# A helical minibinder on a C40 family peptidase

The binder covers a surface made of several loops and a short helix on a C40 family peptidase from Gammaproteobacteria. All structures and effects described here come from computation, with no experimental measurement.

Target: MSQTLLSQHQQWQGVPHRWGGEDRRGLDCSALVQLTYAQHFALALPRTTAGQALVGQAIPRQQVQAGDLVFFKTGPSQRHVGMMVDQQRFLHVSSSKGVILSQLDNPYWRRHYWQMRRVL

Starting binder: SSSEDEELLEEQLDVMNQHAENLVEMYKRGRDPREVVELAEDIVELFEEIKASASSSSSSSSSSSSSESIIAQAQEEYQVAERILREFRRRRRG

Backbone model:
Amino acid sequence: MSQTLLSQHQQWQGVPHRWGGEDRRGLDCSALVQLTYAQHFALALPRTTAGQALVGQAIPRQQVQAGDLVFFKTGPSQRHVGMMVDQQRFLHVSSSKGVILSQLDNPYWRRHYWQMRRVL
Amino acid sequence: SSSEDEELLEEQLDVMNQHAENLVEMYKRGRDPREVVELAEDIVELFEEIKASASSSSSSSSSSSSSESIIAQAQEEYQVAERILREFRRRRRG
């Protein structure tokens, strides 16, 4: 699981953010999750972050495993999703850096953490 | 700490930039006016959060020039959001 997601990062790193994007010209956060699960886990996830936030089983932060979806509140009505690679790092799409790995203990992501979901 | 404060402000700006880019694209594609207005209002709120975070940071350290650069960049994104919001309000009146 971790190795699969690290390989995914290697193949897509730096692909820029694009609202509604679904390919190498640009991705949004939920598209990266959807395509990764379709390609590597044969599982169709909803296209939107809101839909993805409702699937699977809610997981306590302390029980995180590679593959779990992590969700953040990035505004009053805005949500963001990534895929946990290990106990601290998640794969997602950043505005300034494209597809990257970030850490849960980053002060922004720590503050804006919402929930985790396990779909596998 | 001042390192965590800078990291927070930088990420707040990055998130705000992402929403501003999304807003422009949604507006261009003619998305539902309610969704566009909602996102624009969220961006305005994020700008206020950046200013509040920067004020707390600058009161205790020499990082005020870095904070001012972040506020200036955030203000540019804020002005884009406000312009689109005003345009949407004019269209509904007209």
């Amino acid at each position: 699981m971790s190795q699969t997601l690290l390989s995914q990062h290697q193949q897509w790193q730096g692909v820029p953010h694009r609202w509604g994007g679904e390919d190498r010209r640009g991705l949004d956060c939920s598209a990266l999750v959807q395509l990764t699960y379709a390609q590597h886990f044969a599982l169709a996830l909803p296209r939107t972050t809101a839909g993805q936030a409702l699937v699977g089983q809610a997981i306590p932060r302390q029980q995180v495993q590679a593959g779990d979806l992590v969700f953040f509140k990035t505004g009053p009505s805005q949500r963001h999703v990534g895929m946990m690679v290990d106990q601290q790092r998640f794969l997602h799409v950043s505005s300034s850096k494209g597809v990257i790995l970030s850490q849960l203990d980053n002060p922004y992501w720590r503050r804006h953490y919402w929930q985790m979901r396990r779909v596998l | 700490s001042s390192s965590e404060d800078e990291e927070l402000l930088e990420e707040q700006l990055d998130v705000m930039n992402q929403h501003a880019e999304n807003l422009v694209e949604m507006y261009k594609r003619g998305r539902d006016p309610r969704e566009v207005v909602e996102l624009a209002e969220d961006i305005v709120e994020l700008f206020e959060e950046i200013k509040a975070s920067a004020s707390s940071s600058s009161s205790s350290s020499s990082s005020s020039s870095s904070s001012e650069s972040i506020i200036a960049q955030a203000q540019e994104e804020y002005q884009v959001a406000e312009r689109i919001l005003r345009e949407f309000r004019r269209r509904r009146r007209g």

Binder helix 1 runs from the target's P107 and Y108, past T74 and S95, to W19. Helix 2 lies against target P76, S77 and Q78. Mutations are always in the binder, and each mutant is compared with the baseline, the best design so far.

## Helix 1 and the flanking loops

Q12S/E45R changes residues that rest on target Y108 and P76, respectively. The sequence containing both is predicted to bind about as tightly as before. Each new side chain keeps its partner, which suggests some latitude at these positions. The baseline stands.

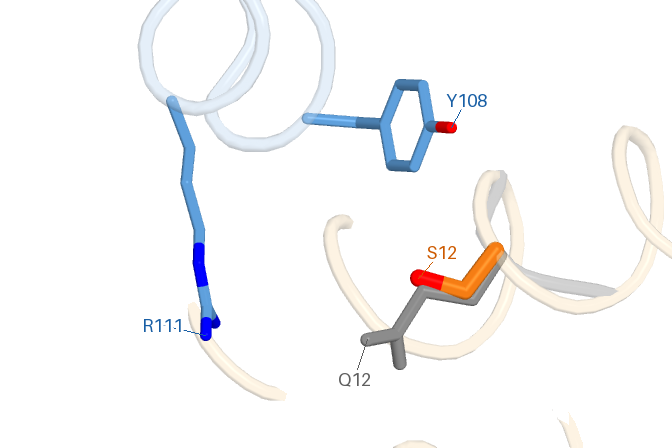
Q12S near target Y108 and R111, with the old side chain gray, the new one orange and target residues blue. In every panel, a dashed line is a polar contact in that particular model; only those that persist from model to model count as bonds in the text.

M26Y replaces a methionine lying against target W19. With this mutation, affinity will probably decrease. Tyrosine still meets W19, but its rigid ring may fit less comfortably than a flexible chain.

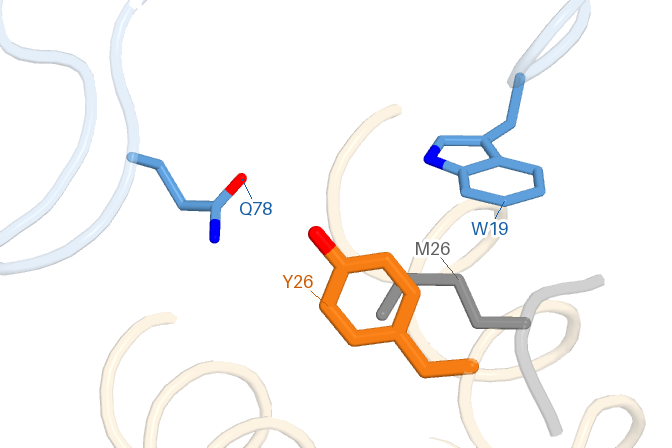
M26Y with target W19 and Q78.

N22L/D42L replaces N22, which touches target W19, and D42, which sits against target P76–Q78 and hydrogen-bonds to Q78 and the S77 backbone. This binder is predicted to underperform the baseline badly. No reliable binding arrangement emerges. Leucine cannot make aspartate's hydrogen bonds, a plausible cause, though N22L may contribute.

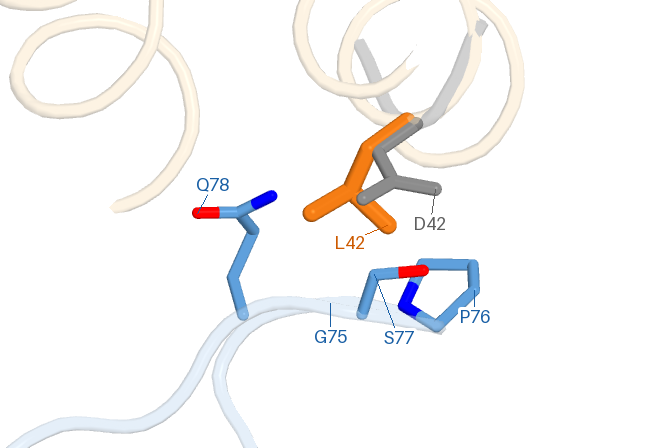
D42L overlaid on the earlier design's pose, with target G75–Q78.

N17T alters a residue that only grazes target S95. The mutant is predicted to bind more tightly and becomes the baseline. Threonine touches S95 just as lightly, so the contacts do not explain the gain.

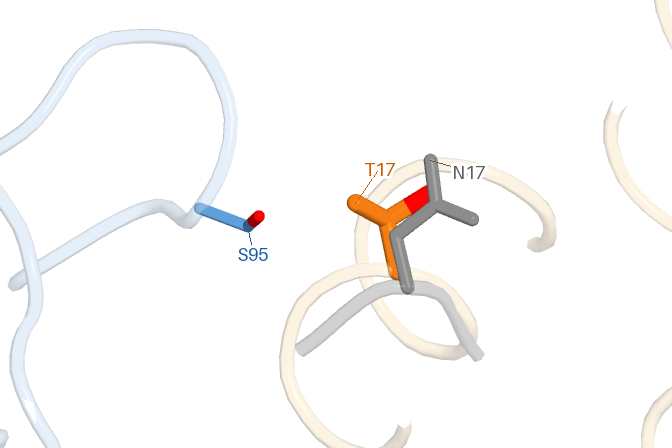
N17T beside target S95.

## The Y108 helix and the P76 loop

E11R/L46Q changes E11, which lies against target Y108 and W109 and hydrogen-bonds to the latter, and L46, which skims target T74 and G75. Affinity will probably fall sharply. The binder has no dependable placement in the model. Arginine cannot replace glutamate as a hydrogen-bond acceptor, and glutamine may weaken the binder's own packing, but these effects cannot be separated.

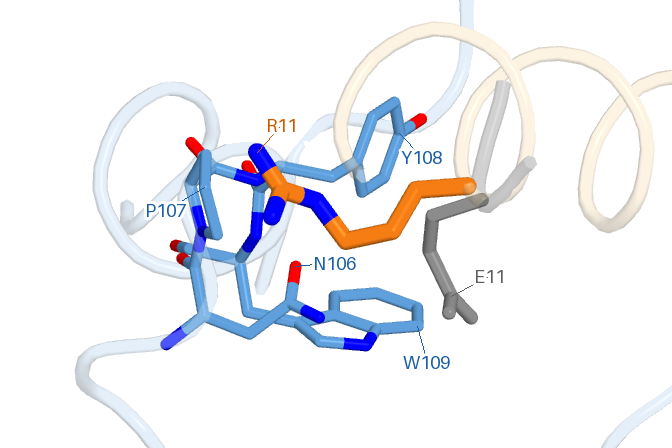
E11R overlaid on the earlier design's pose, with target N106–W109.

D42N swaps the carboxylate bonded to target S77 and Q78 for a neutral amide. This binder is predicted to fall far short of the baseline. N42 keeps only the P76 contact, and binder E38 and E45 lose their packing on the loop. Since the shape hardly changes, charge or hydrogen bonding probably matters here.

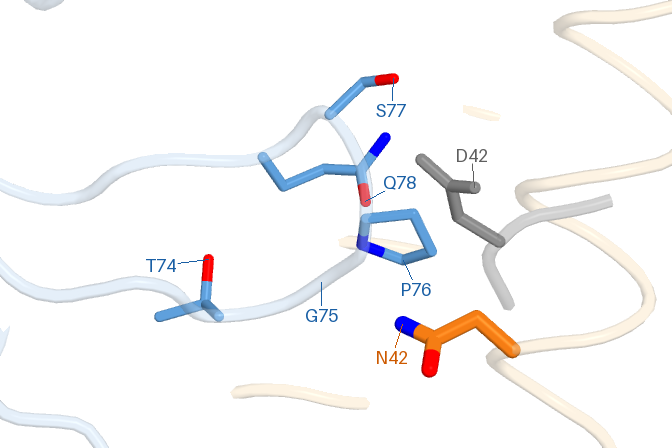
D42N with target T74–Q78.

S56E adds a charge at a helix 2 position with no lasting target contact. The sequence is predicted to bind with essentially unchanged tightness. Glutamate also stays clear of the target, which likely explains the indifference, and is not retained.

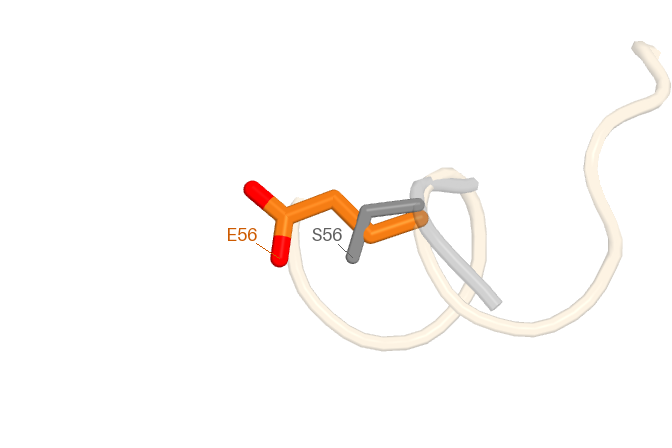
S56E, with no target residue close enough to draw.

E11G removes the side chain that meets target Y108 and W109. Affinity is expected to drop. Glycine barely reaches Y108 and loses W109 altogether. The missing packing and hydrogen bond probably cost binding, and glycine may also loosen the helix.

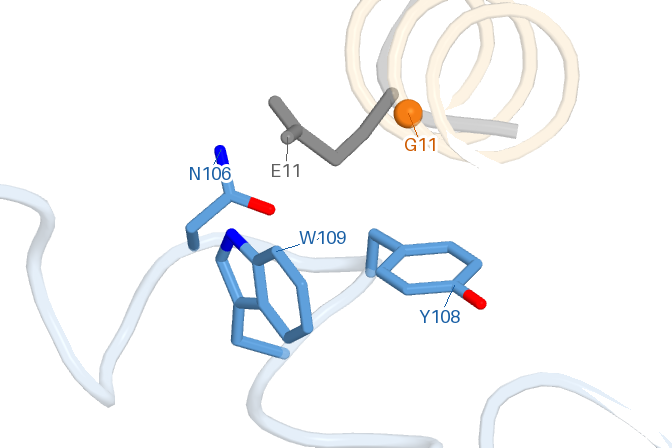
E11G with target N106, Y108 and W109.

R29I/D42F replaces an arginine resting on target W19 and the aspartate bonded to S77 and Q78. The binder is predicted to be much weaker than the baseline. I29 hardly touches W19, and binder M26 loses it too. F42 lies against target T74–P76 without the aspartate's hydrogen bonds. Either mutation could account for the loss.

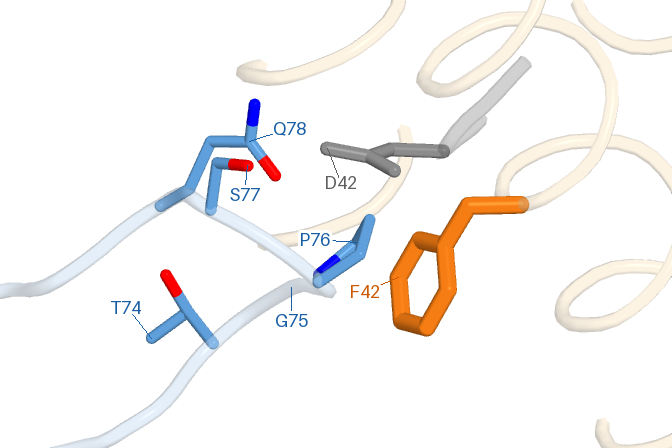
D42F with target T74–Q78.

## Packing around W19, Y108 and Q78

E25D shortens a side chain lying on target W19. The sequence is predicted to bind more loosely. Aspartate only brushes the ring, and binder M26 loses contact with it, although N22 gains a hydrogen bond there. Glutamate's extra methylene probably supplies useful reach.

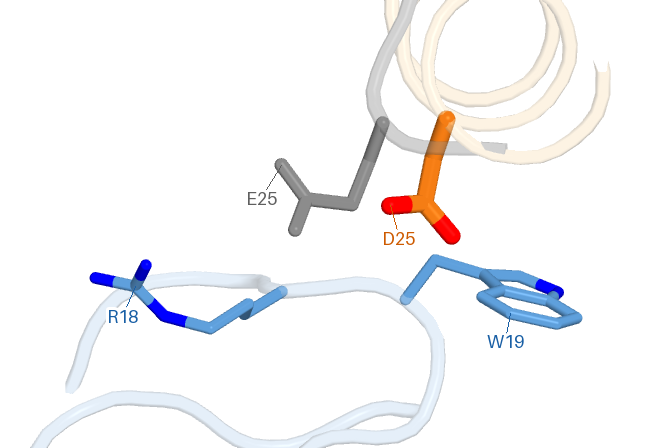
E25D with target R18 and W19.

N22H puts a ring in place of the asparagine touching target W19. Affinity will probably decrease. Histidine keeps the contact and adds a hydrogen bond to W19, while distant binder E4 loses target P107. The larger residue may shift helix 1 slightly.

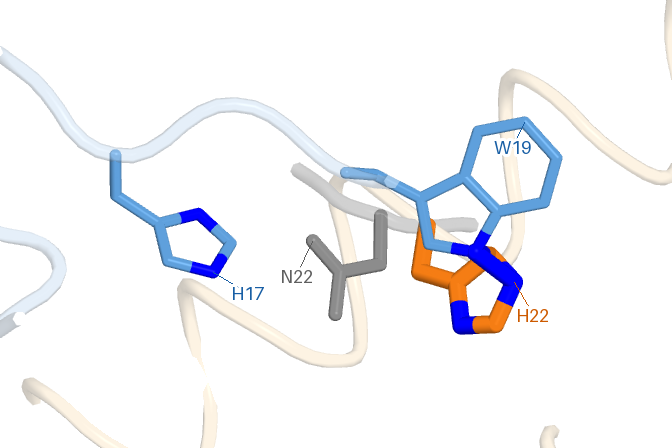
N22H with target H17 and W19.

Q12I makes the glutamine against target Y108 hydrophobic. This binder is predicted to trail the baseline by a wide margin. I12 still meets Y108, and binder E49 even gains bonds to target R111 and H112, so the contacts offer no clear explanation. Since serine was tolerated alongside E45R, isoleucine's branched, nonpolar shape may be the problem.

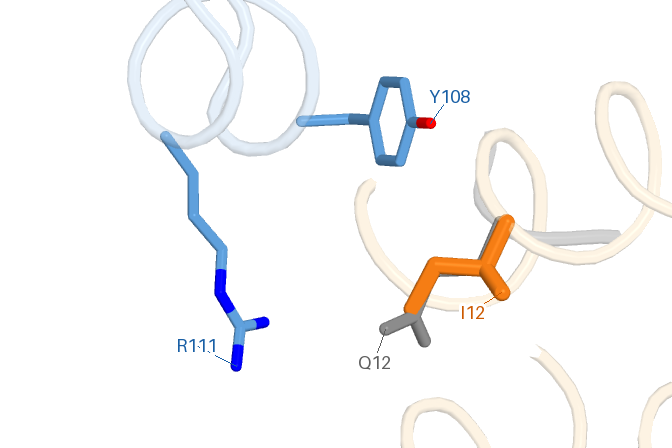
Q12I with target Y108 and R111.

L39V trims the leucine that supports target Q78. The sequence is predicted to bind less tightly. Valine scarcely reaches Q78, probably leaving that side of the loop poorly packed.

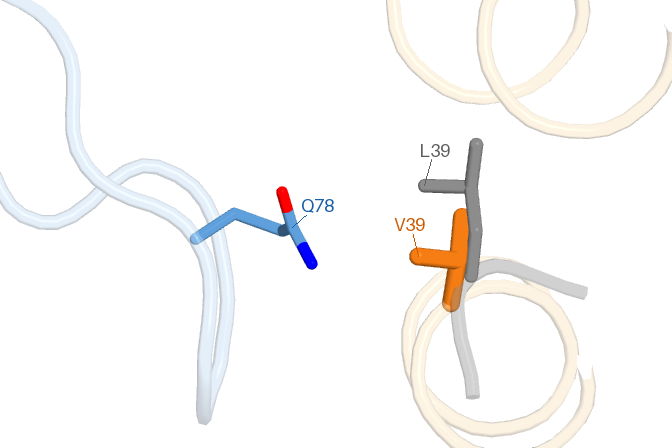
L39V with target Q78.

## The H17 site and the P76 loop

Q18W replaces a glutamine that touches target H17 and S95 and hydrogen-bonds to the V93 backbone. Affinity is expected to fall steeply. Tryptophan contacts target H17, W19 and S95 and bonds to H17, but the V93 bond disappears, and binder V15 and H19 lose interactions with target T74. The bulky ring seems to displace helix 1.

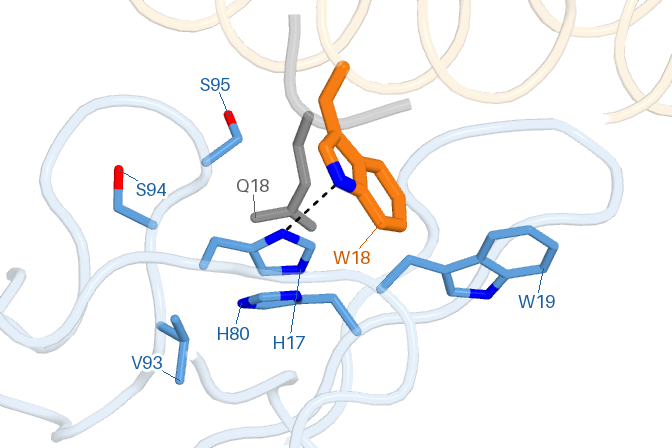
Q18W with target H17, W19, H80 and V93–S95.

D42H substitutes histidine for the aspartate bonded to target S77 and Q78. This binder is predicted to underperform the baseline. H42 instead touches G75 and P76 and bonds to the T74 backbone, apparently a poor exchange for the original contacts.

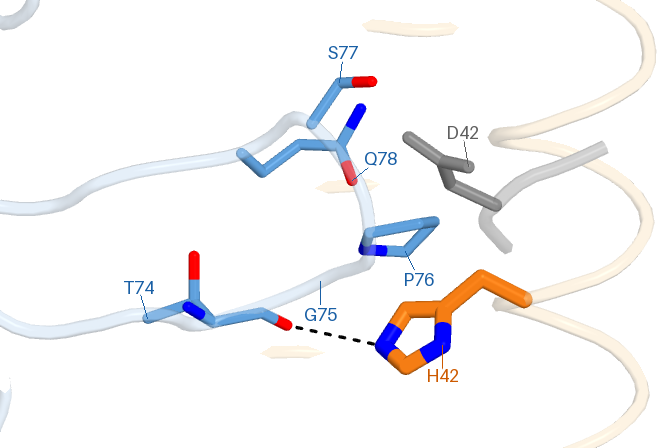
D42H with target T74–Q78.

E7F/D42R changes the glutamate on target P107 and reverses the charge facing the P76–Q78 loop. The sequence is predicted to bind far more loosely. The model gives no trustworthy complex. Losing D42 fits the earlier pattern, but the phenylalanine's share is unknown.

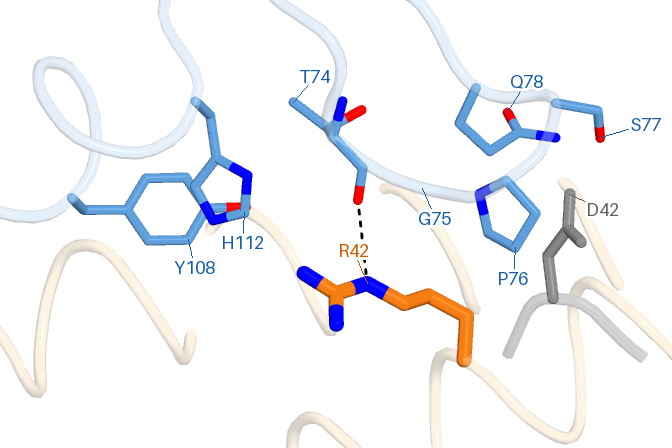
D42R with target T74–Q78, Y108 and H112.

E7L/Q18M replaces the polar residues on target P107 and beside target H17, S95 and V93. Affinity will probably increase, and this mutant becomes the baseline. L7 keeps the P107 contact, while M18 gives up the V93 bond and settles against target H17 and H80. Leucine plausibly suits proline's nonpolar ring, and slender methionine may fit where tryptophan was too bulky. Neither can be credited alone.

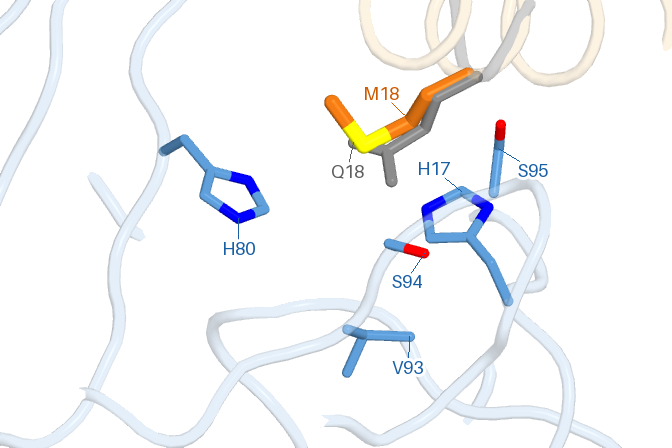
Q18M with target H17, H80 and V93–S95.

D42N, now on this baseline, again neutralizes the residue bonded to target Q78 and the S77 backbone. The binder is predicted to be weaker than the baseline. Asparagine bonds to S77 and Q78 this time, but no longer to the S77 backbone, which may need the carboxylate as its acceptor.

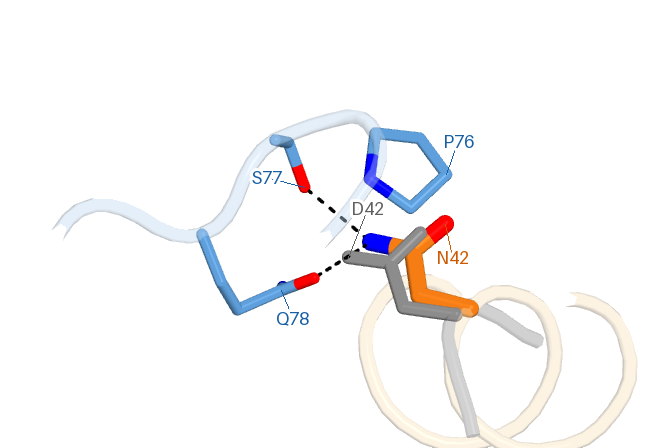
D42N with target P76–Q78.

E21Q/D42N pairs the same change at the P76–Q78 loop with an amide in place of the glutamate grazing target S95. The sequence is predicted to bind more loosely. Q21 gains a hydrogen bond to target H17, and N42 keeps one to Q78, but the S77 backbone bond is again missing. E21Q does not appear to compensate.

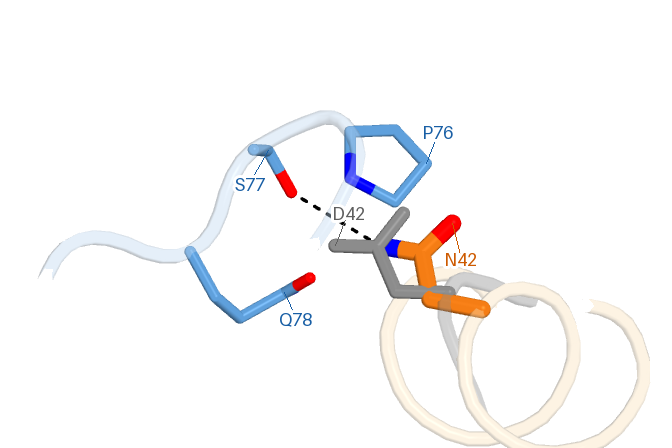
D42N with target P76, S77 and Q78.

## What the target wants

The best design carries E7L/N17T/Q18M and is predicted to bind better than the starting sequence, with a confidently modelled interface.

Final binder: SSSEDELLLEEQLDVMTMHAENLVEMYKRGRDPREVVELAEDIVELFEEIKASASSSSSSSSSSSSSESIIAQAQEEYQVAERILREFRRRRRG

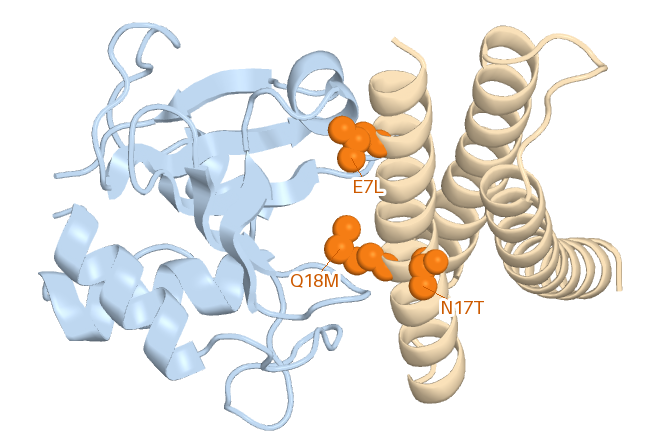
The final complex, with the target pale blue, the binder pale orange and the changed side chains as orange spheres.

The predictions favor aspartate at binder position 42, bonded to target Q78 and the S77 backbone, with L39 supporting Q78. Every mutant lacking D42 fares worse, even with the similarly shaped asparagine.

Along helix 1, they favor E11 against target Y108 and W109, and leucine at 7 on target P107 together with methionine at 18 on target H17 and H80. Threonine at 17 helps for unclear reasons. Binder L8 and V15 pack on target Y108, while D14 and H19 hydrogen-bond to the target's S95–S96 and T74, though these positions remain untested.

Target W19 appears best served by the binder's existing N22, E25, M26 and R29. The predictions argue against shortening 11, 25 or 39, against isoleucine at 12, and against tryptophan at 18, histidine at 22 or tyrosine at 26, even when the new ring adds a hydrogen bond.